Designing a minibinder against a beta/gamma crystallin

A tryptophan in a surface loop, its broad indole ring flanked by a leucine and a proline, was the most distinctive residue of this site on a beta/gamma crystallin from Actinomycetes. The binder was a helical protein of 81 residues. All structures were predicted, and effects on binding were computed from their interfaces rather than measured.

Target sequence: MRRTATALGCLALATALPVASAAPAQAAQGTLTVGFQRFENPSGCYTASLWPMSVQNDADTRAVVYSGPDCTGEQVGVVEPGESGVFEFGTSVRID

Starting design: DDEIEKLIEELLDEIRRDDDDDIESVMKLQKKINELRRKVREDEDSDDEEKRKKLRRMFRKAFKAFSKKQMKVLRKEAEAQ

Co-folded model of the target and the binder:
Amino acid sequence: MRRTATALGCLALATALPVASAAPAQAAQGTLTVGFQRFENPSGCYTASLWPMSVQNDADTRAVVYSGPDCTGEQVGVVEPGESGVFEFGTSVRID
Amino acid sequence: DDEIEKLIEELLDEIRRDDDDDIESVMKLQKKINELRRKVREDEDSDDEEKRKKLRRMFRKAFKAFSKKQMKVLRKEAEAQ
């Protein structure tokens, strides 16, 4: 008669907050406008859909303009926080 | 040659006369200046260096006028929000 009711359940309530995917590394705070598309709290690379590319940087970090798509090629300009510009030879812009 | 110069002058005049400060007007002009850029680049195989310099200078003038309008419209849109 071995009734080993070892059902001592693990009461480890893993309250996994599935919504809490880490949003660690910070994007810039504010708005980057590329052409007429607005990007809130931008991070990474944005390739323009139309030429000439306009960049309006209302975020708090600098935006770097590149000659190729997907921030490839050469750096052709920089848009400091609060500044804007139109780039004859710009195709994409990076902001981190 | 003469057609490209005429097109550049017409575009510059259109930008300067355009009183509409909205996105639709900018997008229409953007299409036109992009098409004109292509035509100027196709003509760069010309053996006339002075003509190439003239076309580039004229095109840059139109580009600067468009850029000013584009930035004006973007600022106005931001204020409207």

That tryptophan was Trp51. The target site also took in Leu50, Pro52, Gly35, Phe36 and Glu88 in loops, and Ser54, Gln56, Ser84 and Val86 in strands. The binder faced it with helices 2 and 3. Each design added mutations to the best binder so far, called the template, and was compared with it.

The first design, Ile23 to Val, Phe63 to His and Leu74 to Gly, was predicted to bind worse. In the template, Ile23 on helix 2 and Leu74 on helix 3 touched target Phe36, while Phe63 on helix 3 lay against target Trp51, Pro52, Val86 and Glu88. All three mutations removed nonpolar surface, a possible reason why the variant could not be placed reliably.

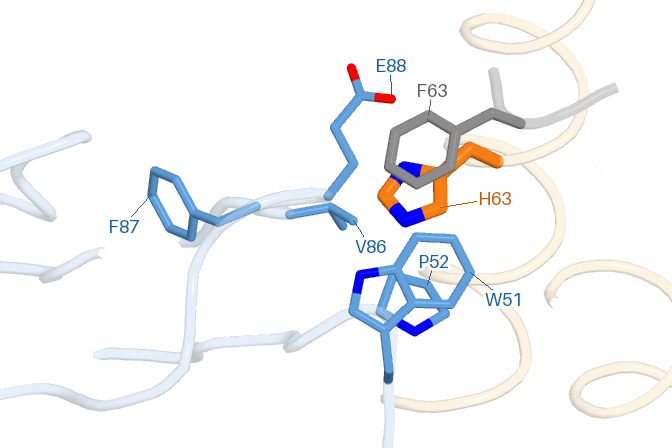
Binder Phe63 to His near target Trp51, Pro52, Val86 and Glu88, with the old side chain gray, the new one orange and target residues blue. Dashes in these pictures mark polar contacts in a single prediction; the text goes by what most predictions agree on, which may be fewer bonds.

Phe59 to Met, Gln70 to Gly and Arg75 to Gln, all on helix 3, ranked lower together. Phe59 had rested on target Trp51, Gln70 had hydrogen-bonded to target Ser54, and Arg75 had only grazed target Gln56. The new complex was uncertain. Glycine offers no side-chain hydrogen bond and tends to weaken helices, but its share of the loss was not isolated.

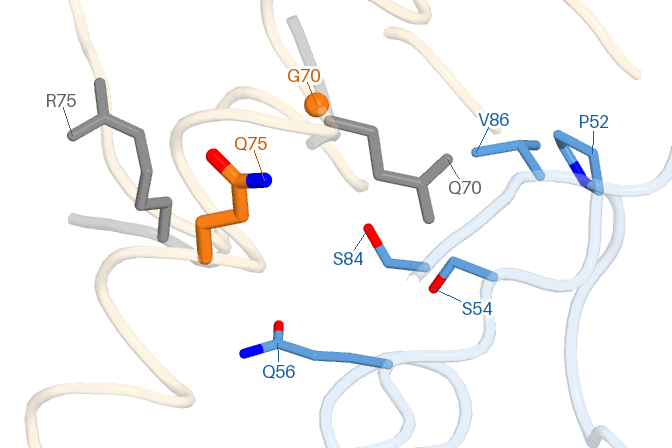
Binder Gln70 to Gly and Arg75 to Gln, laid onto the template's pose, near target Ser54 and Gln56.

On its own, Arg56 to Phe on helix 3 ranked lower. The arginine had formed a salt bridge with target Glu88, which a neutral ring cannot do. No dependable binding mode emerged, suggesting that the starting design relied on this charge pair.

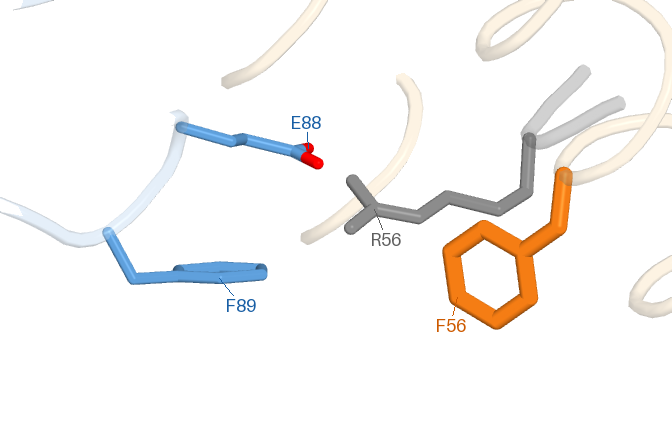
Binder Arg56 to Phe beside target Glu88 and Phe89.

Combining Arg56 to Ile, Phe59 to Leu and Phe63 to Leu gave a design predicted to bind worse. It gave up the same salt bridge along with the helix 3 rings that met target Trp51. Leucine is hydrophobic but lacks a flat face to lay against an indole. With the pose unresolved, these effects could not be separated.

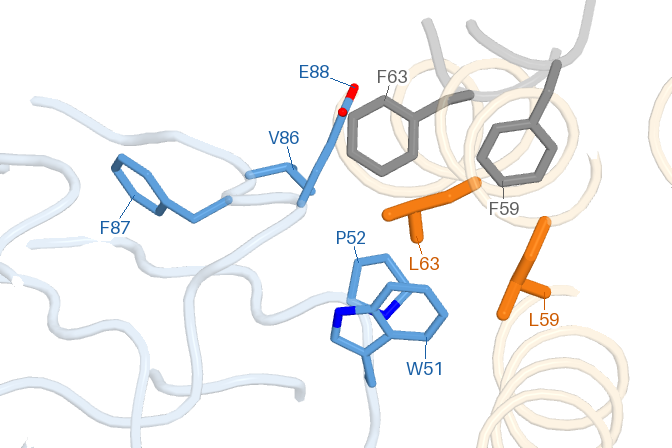
Binder Phe59 to Leu and Phe63 to Leu near target Trp51, Pro52 and Val86.

Ile33 to Tyr, on helix 2, ranked about level with the template. Isoleucine had touched target Trp51, and tyrosine reached target Pro52 as well. Binder Gln70 also gained a backbone hydrogen bond and packing at Pro52, and binder Val73 met target Phe36. The added contacts brought no clear benefit, and the mutation was not kept.

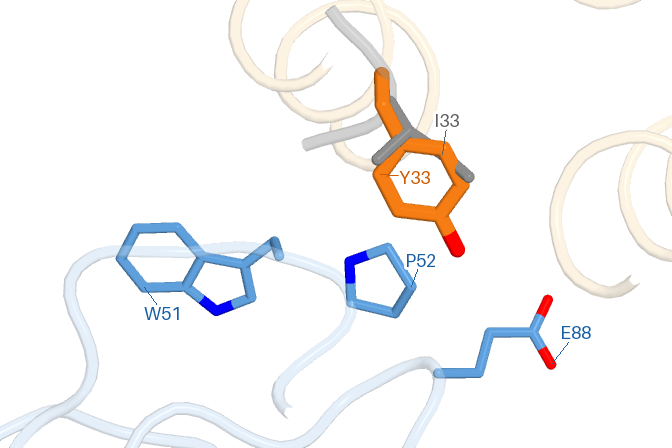
Binder Ile33 to Tyr, with the old binder laid onto the new pose, near target Trp51 and Pro52.

A lower rank followed Arg56 to Leu, Phe59 to Tyr and Phe63 to Leu. Position 59 stayed aromatic this time, but the charge facing target Glu88 and the ring between target Trp51 and Val86 were again gone. The binder's placement was too doubtful to show what the tyrosine did.

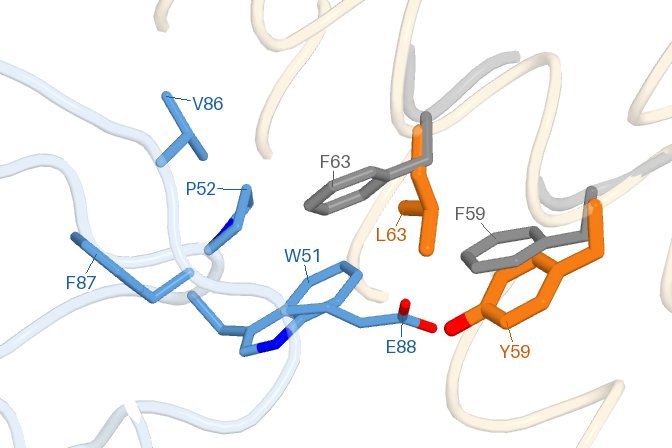
Binder Phe59 to Tyr and Phe63 to Leu, laid onto the template's pose, near target Trp51 and Val86.

Phe63 to Tyr, Val73 to Leu and Gln81 to Glu were together predicted to bind worse, with no trustworthy pose. Val73 on helix 3 had made no lasting contact, and Gln81 in the binder's tail had just brushed target Arg38. Suspicion therefore fell on position 63, where a hydroxyl may have suited the largely nonpolar surroundings poorly.

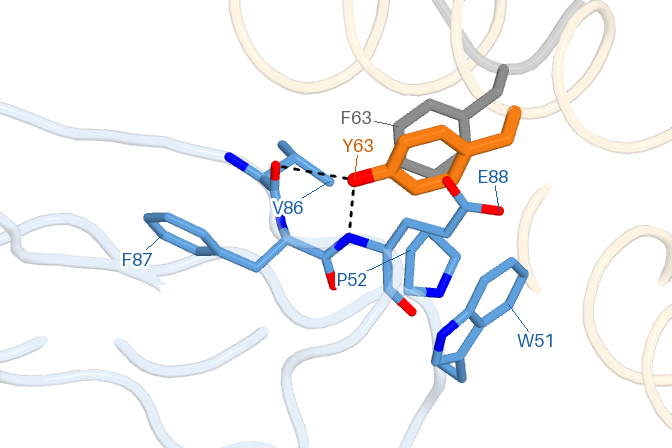
Binder Phe63 to Tyr among target Trp51, Pro52, Val86 and Glu88.

The design with Ile23 to Val, Gln30 to Met and Phe66 to Tyr ranked lower. Gln30 on helix 2 had lain along target Leu50, Trp51 and Pro52 and hydrogen-bonded to the Trp51 backbone, a bond methionine could not be expected to replace. The other mutations altered side chains touching target Phe36 and Pro52. No clear pose was found, so the cause stayed open.

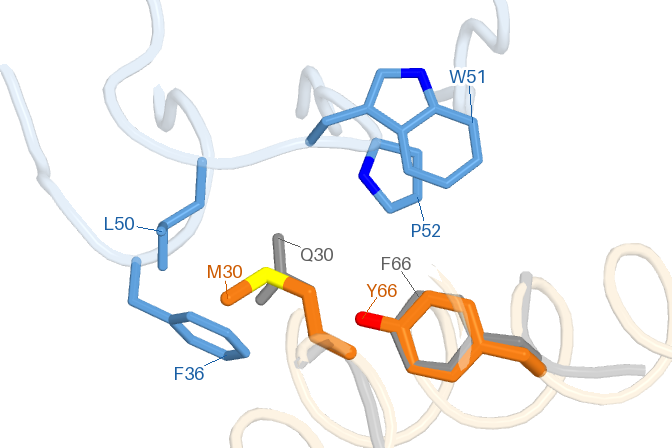
Binder Gln30 to Met and Phe66 to Tyr, laid onto the template's pose, near target Leu50, Trp51 and Pro52.

Weaker binding was predicted for Asn34 to Ile, Phe63 to Tyr and Ala78 to Thr. Asn34 on helix 2 had leaned on target Trp51, whereas Ala78 on helix 3 had scarcely reached target Gln56. Besides repeating Tyr63, the design introduced two beta-branched residues, which helices tend to disfavor. Its docking was uncertain, and the starting design remained the template.

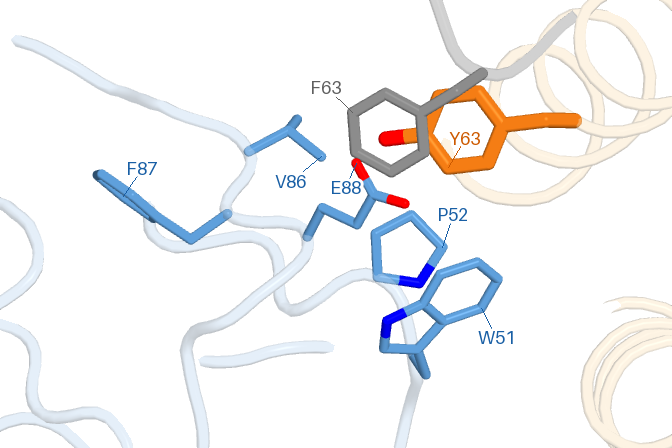
Binder Phe63 to Tyr near target Trp51, Pro52 and Val86.

Ile23 to Gln, Gln30 to Asn and Leu74 to Ile ranked higher as a set and became the template. Gln23 still touched target Phe36, and Ile74 covered target Gly35 as well as Phe36. The shorter Asn30 gave up its packing but kept the hydrogen bond to the target Trp51 backbone, and binder Asn34 switched from packing on Trp51 to bonding with that backbone too. Binder Met27 settled against target Phe36 and Leu50. A closer fit to both loops was plausible, though no single mutation could be credited.

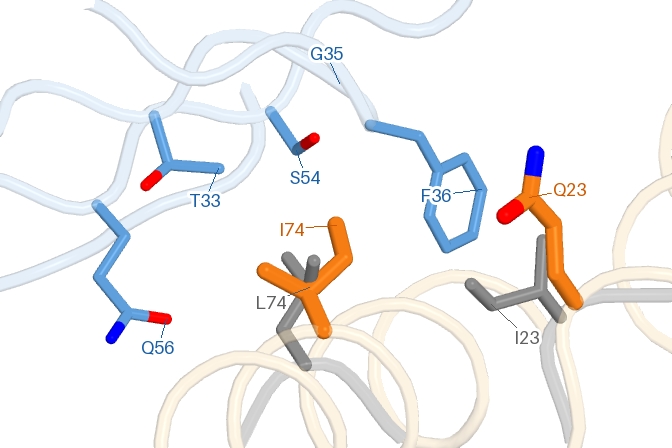
Binder Leu74 to Ile and Ile23 to Gln near target Gly35 and Phe36.

Phe66 to Asn on helix 3 was predicted to bind worse. The ring had covered target Pro52, and the small polar replacement made no steady contact. Binder Phe59 left target Trp51, Met27 left target Phe36, and Asn34 traded its backbone bond for packing. New polar links, from binder Arg37 to target Glu88 and binder Gln70 to target Ser54, apparently did not compensate.

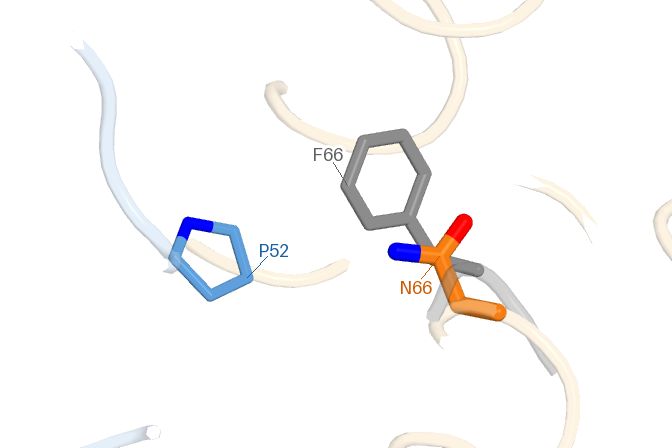
Binder Phe66 to Asn beside target Pro52.

Arg75 to Lys left the rank essentially unchanged and was not adopted. In this template the arginine hydrogen-bonded to target Ser84, while lysine only skimmed Ser84 and Gln56. That bond therefore seemed to contribute little.

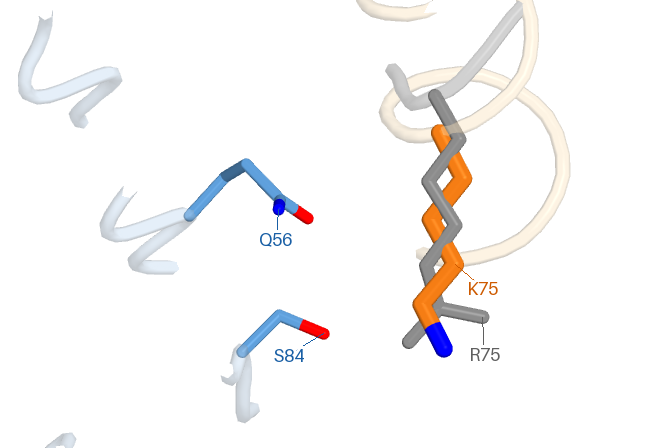
Binder Arg75 to Lys near target Gln56 and Ser84.

With Val26 to Phe on helix 2, the binder was predicted to bind far better. Both side chains touched target Phe36, but a phenyl ring offers much more surface to an aromatic partner, which probably explained the gain. Binder Met27 lost its contact with Phe36, and binder Gln70 now packed against target Ser54 and Val86. Phe26 was carried forward.

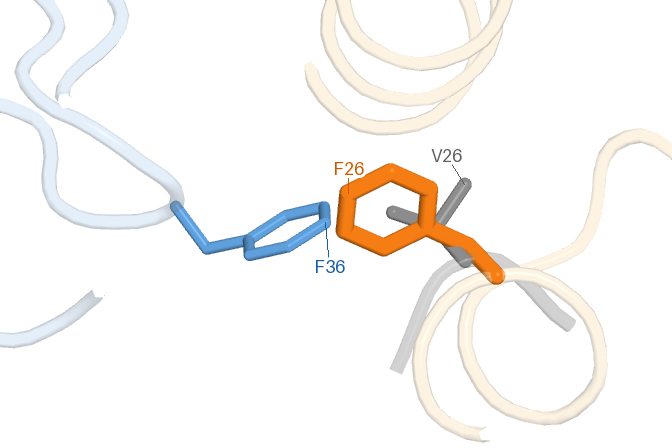
Binder Val26 to Phe beside target Phe36.

Ile33 to Phe, Leu36 to Ile and Lys53 to Arg ranked higher, and all three entered the template. Phe33 extended the contact with target Trp51 to Pro52, while binder Phe63 picked up target Val86 and Gln70 let go of it. Binder positions 36 on helix 2 and 53 on helix 3 had no steady target contact before or after. Phe33 was thus the likeliest contributor, although it was not tested alone, and tyrosine had reached the same residues on an earlier template without benefit.

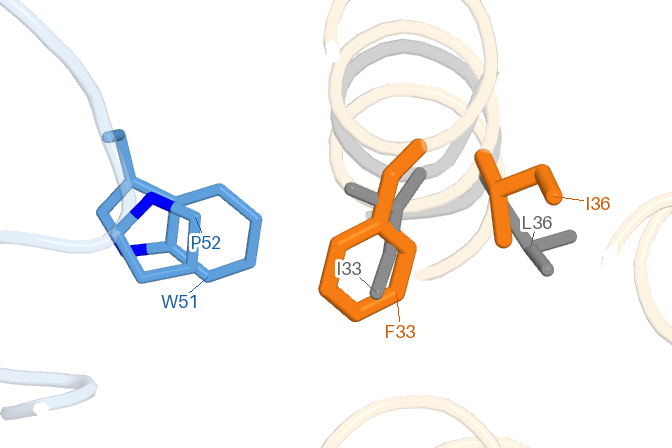
Binder Ile33 to Phe and Leu36 to Ile, with target Trp51 and Pro52.

The helix 3 mutations Phe66 to His, Ser67 to Ala and Glu77 to Ala ranked lower. Each kept its target partner: Pro52, Val86 and Phe36, respectively. The losses lay nearby, as binder Phe33 came off target Pro52, Phe63 off Val86 and Gln70 off Ser54. The smaller, more polar histidine may have supported this cluster less well.

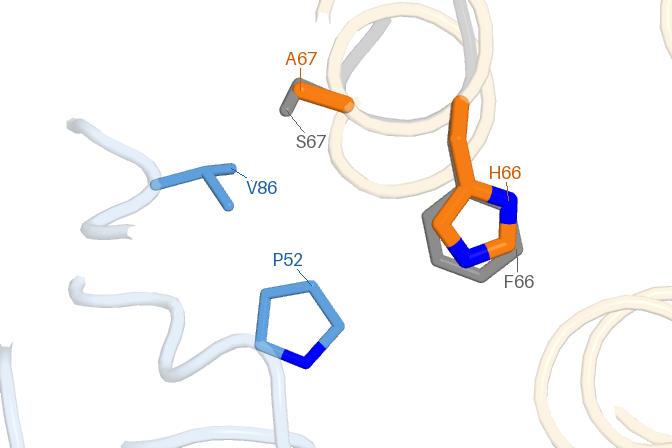
Binder Phe66 to His and Ser67 to Ala near target Pro52 and Val86.

Far worse binding was predicted for Asn30 to Asp, Ile74 to Leu and Glu77 to Thr. Leu74 and Thr77 retained their predecessors' contacts on the target Phe36 loop, but Asp30 lost the hydrogen bond to the target Trp51 backbone and hardly touched that loop. Binder Phe63 also left target Val86. A carboxylate cannot donate a hydrogen bond as an amide can, making Asp30 the most plausible cause.

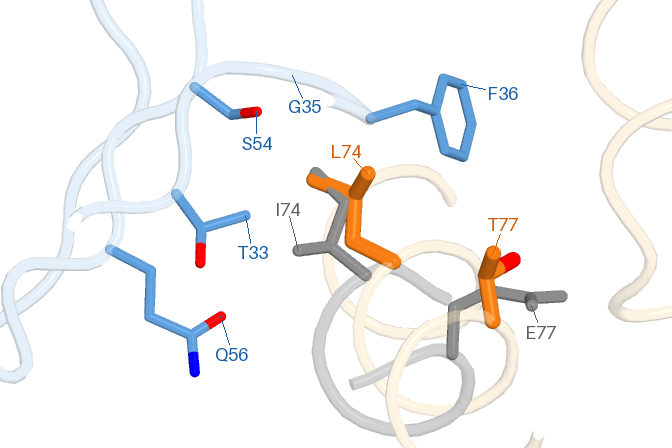
Binder Ile74 to Leu and Glu77 to Thr near target Gly35 and Phe36.

Gln23 to Phe, Phe33 to Ile and Phe63 to Tyr ranked far lower. Phe23 stayed on target Phe36, but Ile33 no longer reached target Pro52, and Tyr63 lost target Val86 while hydrogen-bonding to the Glu88 backbone. Binder Arg60 gained a salt bridge to Glu88, Gln70 shifted from target Ser54 to Val86, and Ile74 left target Gly35. The new polar contacts seemingly could not offset the lost packing.

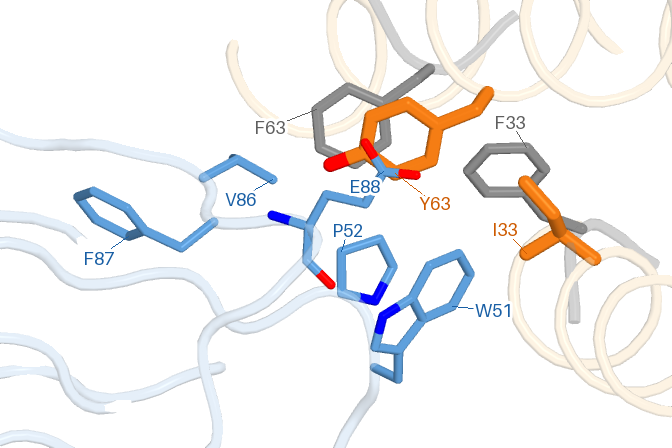
Binder Phe63 to Tyr and Phe33 to Ile near target Trp51, Pro52, Val86 and Glu88.

Phe59 to Trp, Phe63 to Met and Glu77 to Pro produced a design predicted to bind far worse. Trp59 hydrogen-bonded to target Glu88 instead of resting on Trp51, and Met63 kept only target Pro52 and Glu88. Pro77 lost target Phe36 and may have distorted helix 3. Both aromatic patches on the target were left less well covered.

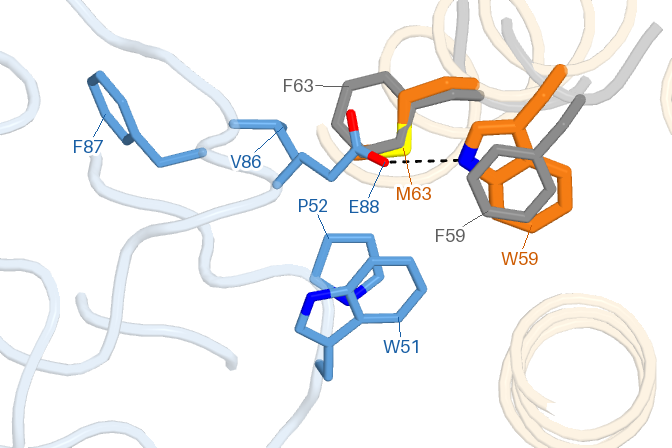
Binder Phe63 to Met and Phe59 to Trp near target Trp51, Pro52 and Glu88.

The best design overall carried Ile23 to Gln, Val26 to Phe, Gln30 to Asn, Ile33 to Phe, Leu36 to Ile, Lys53 to Arg and Leu74 to Ile. It ranked far higher than the start, and its interface was predicted with confidence.

Final design: DDEIEKLIEELLDEIRRDDDDDQESFMKLNKKFNEIRRKVREDEDSDDEEKRRKLRRMFRKAFKAFSKKQMKVIRKEAEAQ

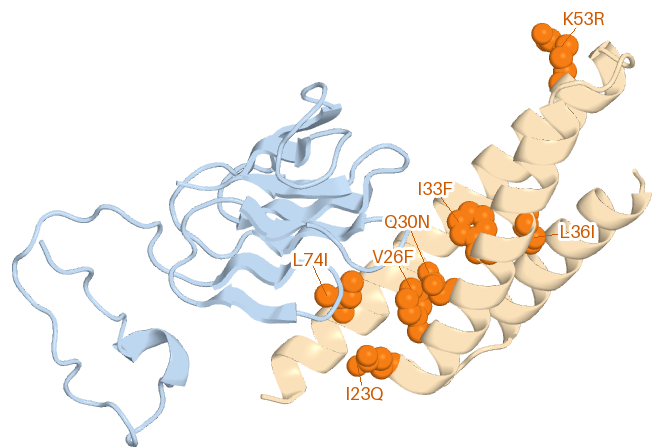
The final complex, with the target pale blue, the binder pale orange and side chains that differ from the start as orange spheres.

The predictions favored nonpolar cover for both aromatic patches. Target Phe36 was best served by a ring at binder position 26, the clearest single gain, with Ile74 alongside. Target Trp51 and Pro52 favored phenylalanines at binder positions 33, 59, 63 and 66, with Phe63 also spanning to target Val86. The Trp51 backbone suited neutral amides at binder positions 30 and 34, and binder Gln70 bonded to the Pro52 backbone. Binder position 75 tolerated lysine. Replacing Arg56 went poorly on the starting template, although its salt bridge was absent from the final interface.

The changes to avoid, on these predictions and mostly from combined mutations, were any replacement of Phe63, a polar residue at 66, an acid at 30, glycine or proline in helix 3, and polar contacts to target Glu88 gained at the expense of packing.